The target was a helix-turn-helix domain-containing protein from Actinomycetes.

Target sequence: MAKRFIPLTEVSEILDISSAQAYALVRSGELPAIKVGGRGQWRVETTALEDYIQRMYSQTRDFVRTQGEA

Starting binder: RRRRKAADALTDDEMEEFMDAIFERFSEPIRQIERRAKYSSDLDDVTEEALEVFLKAASTILSSSGLSSASDEAIRAFLLEFVTTFIRRARRRQ

Structure prediction before any mutation:
Amino acid sequence: MAKRFIPLTEVSEILDISSAQAYALVRSGELPAIKVGGRGQWRVETTALEDYIQRMYSQTRDFVRTQGEA
Amino acid sequence: RRRRKAADALTDDEMEEFMDAIFERFSEPIRQIERRAKYSSDLDDVTEEALEVFLKAASTILSSSGLSSASDEAIRAFLLEFVTTFIRRARRRQ
């Protein structure tokens, strides 16, 4: 990985979601993030984004596995 | 990151600053909404309440700041998308 922390605009590009959605993920606590600098710019650690993606994969897999239940 | 300021939309940095100001200045009503989202059986009602809170907060902040006259329609659309996502994600957060 070239960067350890990325801004929210890059999160939205990577996930192909809107800026509103990216901000909501961070503010709700679903995607862990930190604020850096005196004014507090949002930054997401690339490992945290990867973990989030893996959790979404797991949720989809579990959903698909249970679709056939009664 | 740089974007065209003002005429029609906030830049990414301006959007973050704007939303952060809402959370900072209206933290108490937002916390109440988050608690309701966690325990309410009616997410549509909580989402409507949240939208009203965020719209009022946005109006207050825009009127008191030097931020651009981004259209009320654009601000409303952004906040609706944000609030819908935020309430759903706040409920899932344990």

All structures and binding outcomes here were computed, and none was measured experimentally.

Variant 1, D20W/F86Y, gave a large predicted loss against the starting design, which remained the reference. In the binder's first helix, D20 had formed salt bridges with target R27 and K35 and hydrogen bonds with Y23 and W42. In its third helix, F86 had rested against target R27 and S28. The variant could not be placed reliably. Losing the carboxylate was a plausible cause, but the two mutations could not be separated.

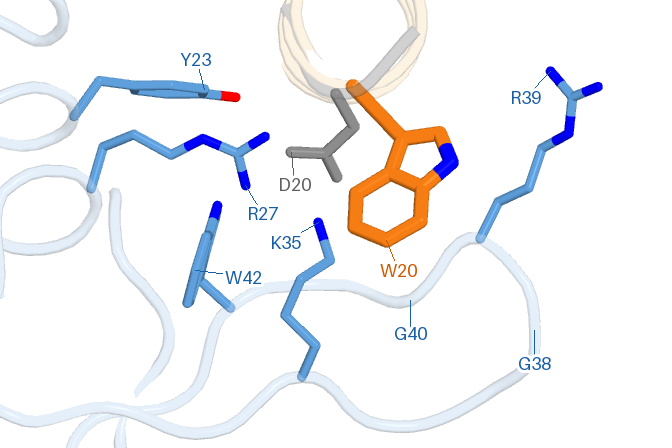
D20W beside target Y23, R27, K35 and W42, with the old side chain gray, the new one orange and target residues blue. Throughout, dashed lines are the polar contacts of just the one model drawn; the text goes by what most predictions agree on, which may be fewer bonds.

With F23E/F86N, variant 2, the modelled interface deteriorated sharply. Binder F23 had lain against target Y23 and R27, sharing the latter with F86. No dependable binding position emerged, perhaps because small polar groups could not replace the surface these rings had covered.

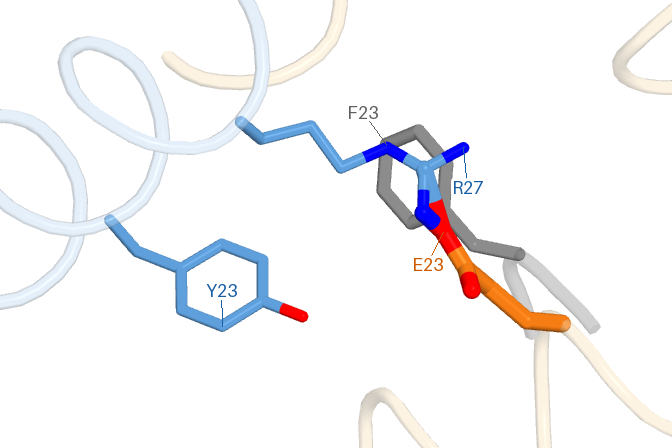
Binder F23E with target Y23 and R27.

Predicted affinity decreased in variant 3, F82G. This third-helix phenylalanine had contacted target Y23 and A24, and without it the complex was uncertain. Glycine removes the side chain and tends to weaken helices, and either effect could have contributed.

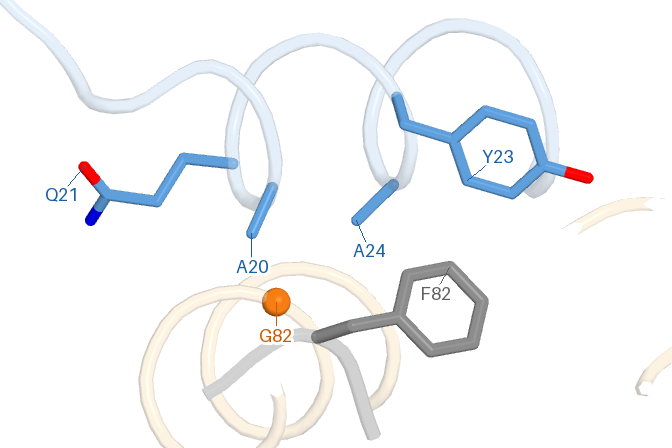
F82G with target A20, Q21, Y23 and A24.

Variant 4, M15T, was computed to be unfavorable. Methionine had reached from the first helix to target S19 and Y23, whereas threonine only grazed S19, suggesting that reach mattered. A new hydrogen bond from binder E16 to the target W42 backbone did not compensate.

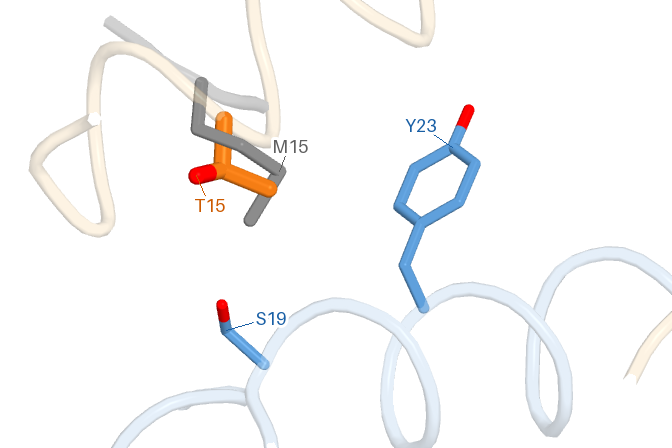
M15T with target S19 and Y23.

M15Q/F82E, variant 5, produced a large predicted loss. Both original side chains had touched target Y23, and their polar replacements left no reliable model of the complex. Burying a charge at binder position 82 may have been costly, although that mutation was not tested alone.

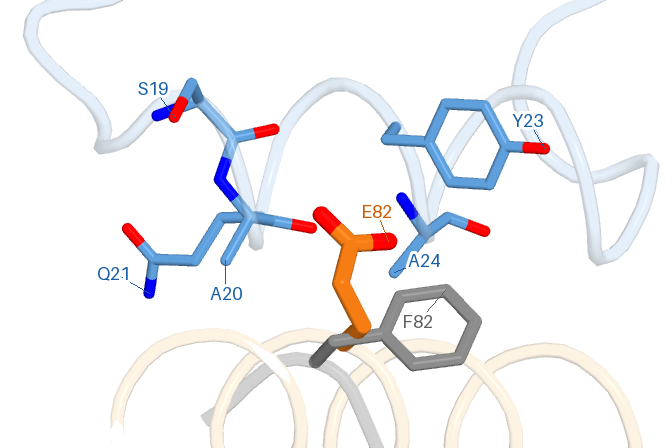
F82E near target S19, A20, Q21, Y23 and A24, with the variant overlaid on the reference pose.

The modelled interface improved with R89A, and variant 6 became the reference. The third-helix arginine had contacted target L25 and formed a salt bridge with E30. Alanine kept only a packing contact with E30, while binder T85 gained one with Q21 and binder R93 lost its hydrogen bond to the S28 backbone. The smaller, helix-favoring residue may have let the helix settle more comfortably, outweighing the lost charge pair.

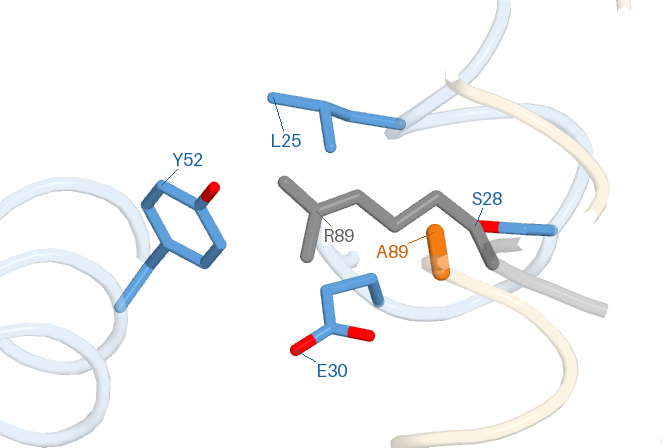
R89A with target L25, S28, E30 and Y52.

Predicted affinity decreased steeply for variant 7, F86S. Serine gave up the ring's contacts with target R27 and S28 and merely brushed A24. Binder E81 also lost contact with A20, and R93 with G29, suggesting that F86 helped seat much of the third helix.

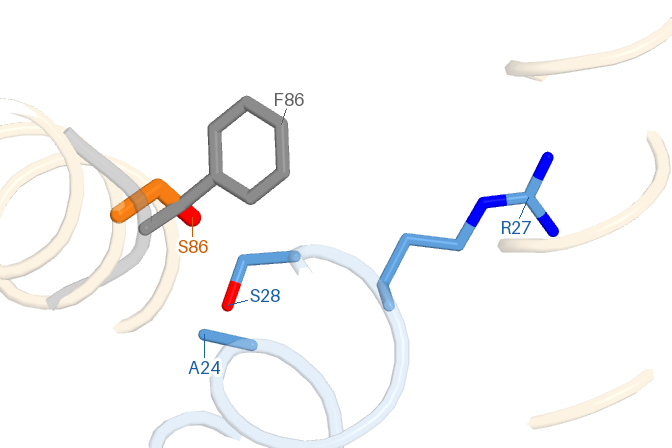
F86S with target A24, R27 and S28.

Variant 8, D20V, brought a predicted loss. Valine could not reproduce the aspartate's salt bridges or side-chain hydrogen bonds and made only a marginal contact with target K35. Binder E16 picked up a salt bridge to K35, but this apparently could not replace an acid positioned among R27, K35, Y23 and W42.

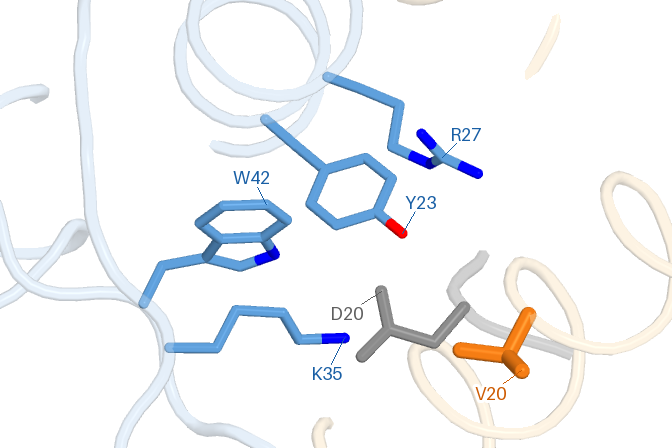
D20V with target Y23, R27, K35 and W42.

F82M/R93Q was computed to be favorable, so variant 9 replaced the reference, carrying R89A forward. Methionine kept the phenylalanine's contacts with target Y23 and A24 and added A20, perhaps because a flexible chain fitted this surface better. Near the binder's C-terminus, R93 had touched target G29 and hydrogen-bonded to its backbone, whereas glutamine lay against E30. Binder E24 also gained a salt bridge with target K35. Neither mutation could be credited alone.

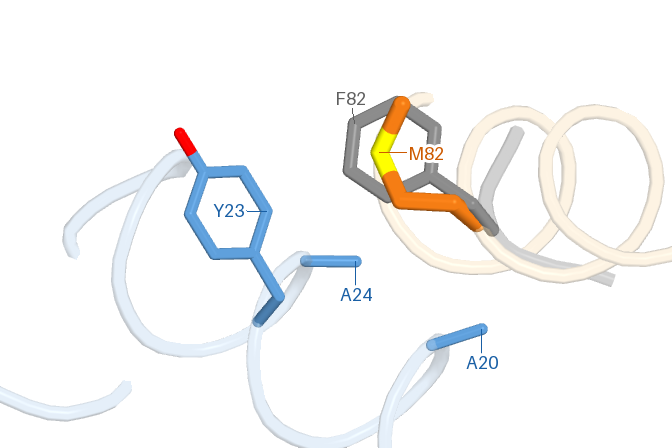
F82M with target A20, Y23 and A24.

In variant 10, F86Q, the modelled interface deteriorated greatly. Glutamine only skimmed target A24, R27 and S28, and binder M82 and Q93 lost contact with target Y23 and E30, respectively. A longer polar residue thus also failed to replace phenylalanine, consistent with a need for its broad nonpolar face.

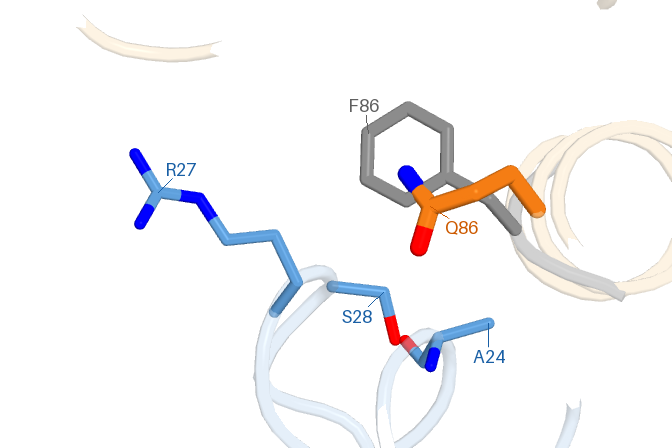
F86Q with target A24, R27 and S28.

R92K, variant 11, left predicted affinity essentially unchanged and was not kept. Lysine preserved the salt bridge that this third-helix arginine made with target E30 in the reference, and added a hydrogen bond to Q59. Either positive side chain seemed adequate.

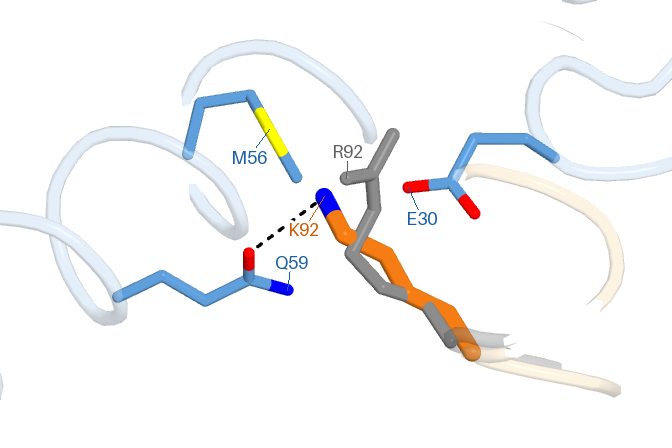
R92K with target E30, M56 and Q59.

Variant 12, E81D, was computed to be neutral, and the reference stood. The shorter acid in the third helix still hydrogen-bonded to target S18 and contacted A20 and Q21. The salt bridge between binder E24 and target K35 disappeared without evident cost.

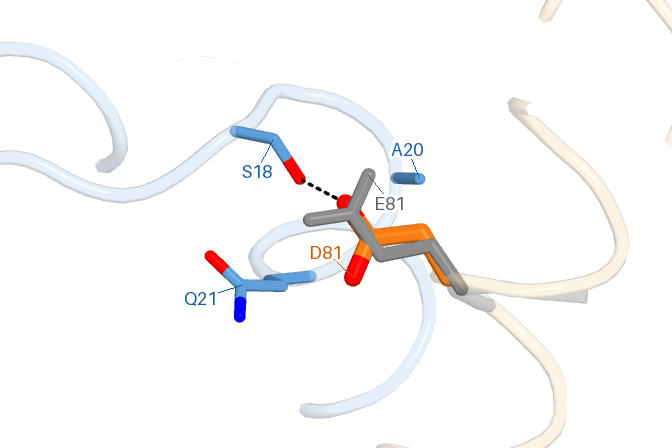
E81D with target S18, A20 and Q21.

E81W caused a large predicted loss in variant 13, which had no trustworthy binding position. Tryptophan removed the carboxylate that accepted a hydrogen bond from target S18, and was probably too bulky for the space beside A20 and Q21.

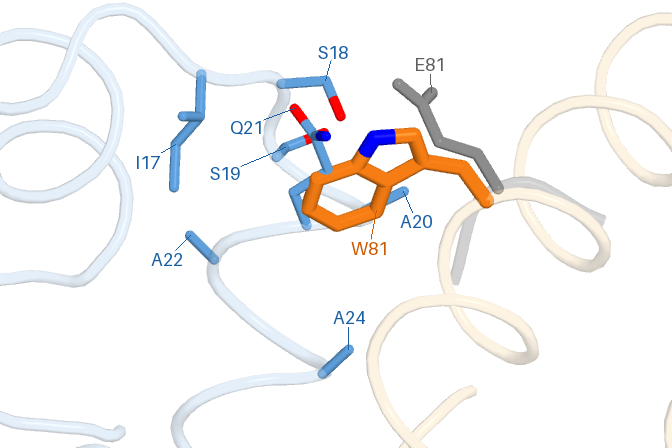
E81W near target S18, A20 and Q21, with the variant overlaid on the reference pose.

Variant 14, A90L, gave a predicted gain and became the reference. Alanine had scarcely reached target S28 from the third helix, but leucine settled against it, and binder Q93 gained a hydrogen bond to the S28 backbone. The larger nonpolar side chain probably filled unused space beside F86.

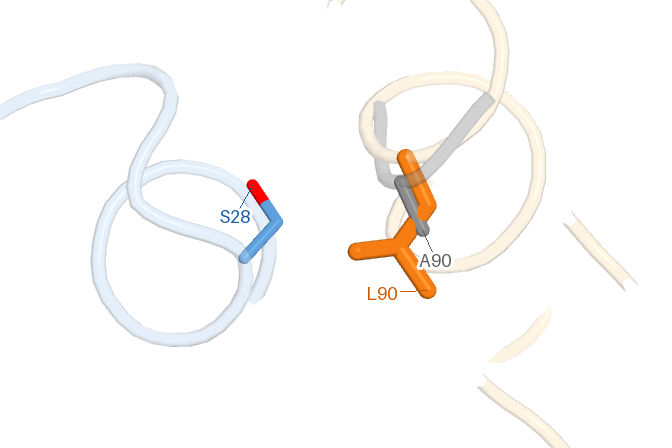
A90L with target S28.

The modelled interface held about level with E17K/T85N, variant 15, which was not adopted. Neither glutamate nor lysine at binder position 17 made a persistent target contact on this background. At position 85, asparagine touched target Q21 and A24 more lightly than threonine had. Both positions appeared tolerant, although opposing effects could have cancelled.

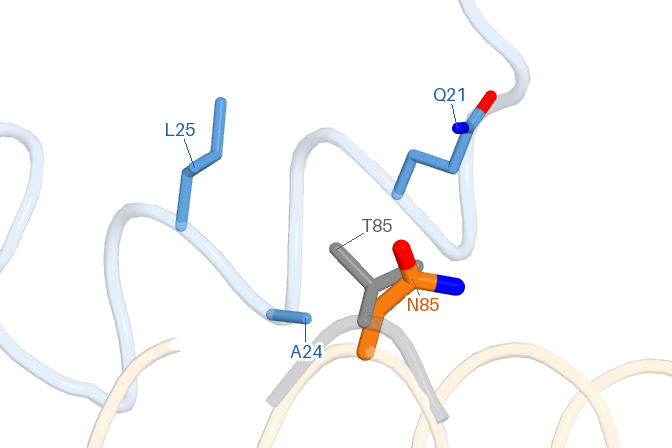
T85N with target Q21, A24 and L25.

Predicted affinity decreased with variant 16, E16D/M19Q. In the first helix, E16 had reached target L8 and W42, while the shorter aspartate made no lasting contact. Glutamine kept the methionine's contact with target Y23 and added a backbone hydrogen bond. Binder E81 and M82 also lost contact with target A20 and A24, respectively. Reduced reach or added polarity could each have been responsible.

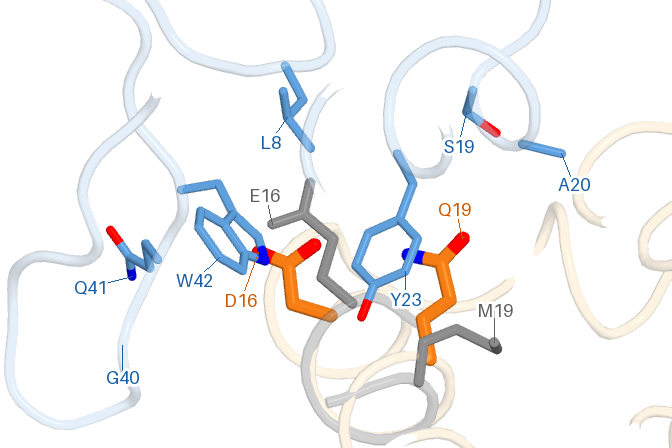
E16D/M19Q with target L8, S19, A20, Y23 and W42.

Variant 17 repeated E81D, now alongside L90, and again showed no clear predicted gain or loss. Aspartate retained the hydrogen bond to target S18 and the contacts with A20 and Q21. The reference kept glutamate.

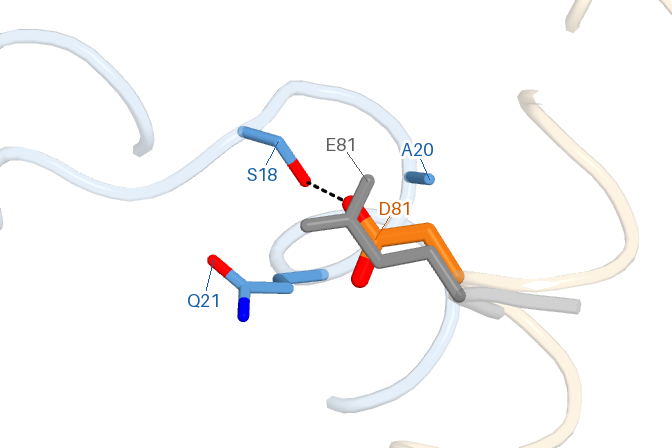
E81D with target S18, A20 and Q21.

S68T, variant 18, was computed to be neutral and was not retained. Neither side chain in this binder loop contacted the target consistently, which probably explained the indifference.

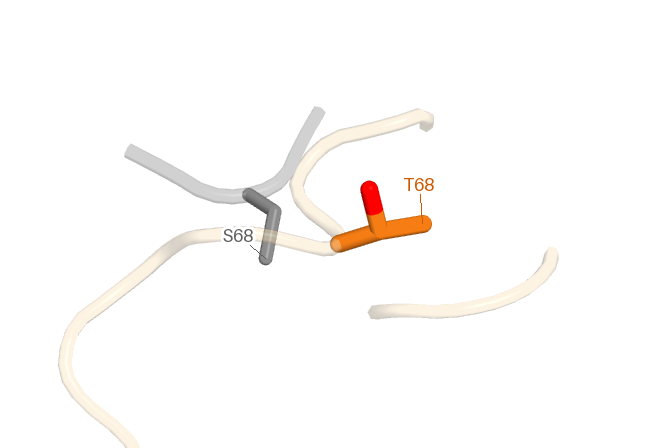
S68T, with no target residue close enough to be drawn.

The best design was variant 14, which carried F82M/R89A/A90L/R93Q. Its interface was modelled with confidence, and its predicted binding was far better than that of the starting design.

Final binder: RRRRKAADALTDDEMEEFMDAIFERFSEPIRQIERRAKYSSDLDDVTEEALEVFLKAASTILSSSGLSSASDEAIRAFLLEMVTTFIRALRRQQ

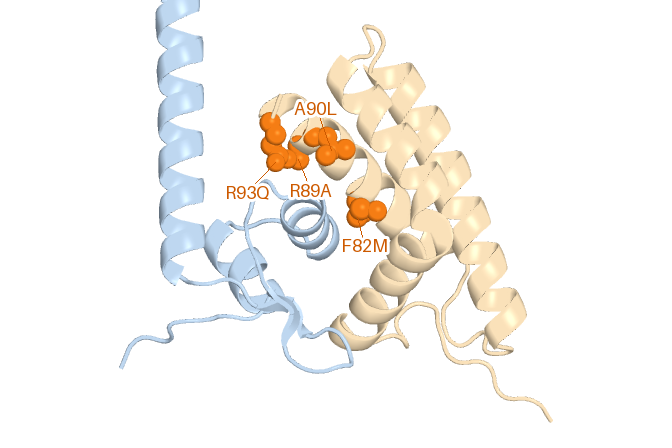
The final complex, with the target pale blue, the binder pale orange and side chains that differ from the start as orange spheres.

Overall, the predictions favored a binder whose first and third helices covered the target from S18 to E30 with nonpolar side chains and well-placed acids. The clearest preferences were for phenylalanine at binder position 86, against target R27 and S28, and aspartate at 20, facing Y23, R27, K35 and W42. Position 82 suited a sizeable nonpolar residue over target Y23 and A24, and position 15 suited methionine over threonine. Position 81 accepted either acid beside target S18. Binder E16, M19 and F23 also appeared worth keeping, although they were changed only in pairs of mutations.

Near target S28 and E30, the predictions favored alanine at binder position 89 and leucine at 90, accepted either lysine or arginine at 92, and supported Q93 only as tested together with M82. They argued against small or polar residues at 86, nonpolar replacements at 20, glycine and possibly a charge at 82, and a bulky aromatic at 81.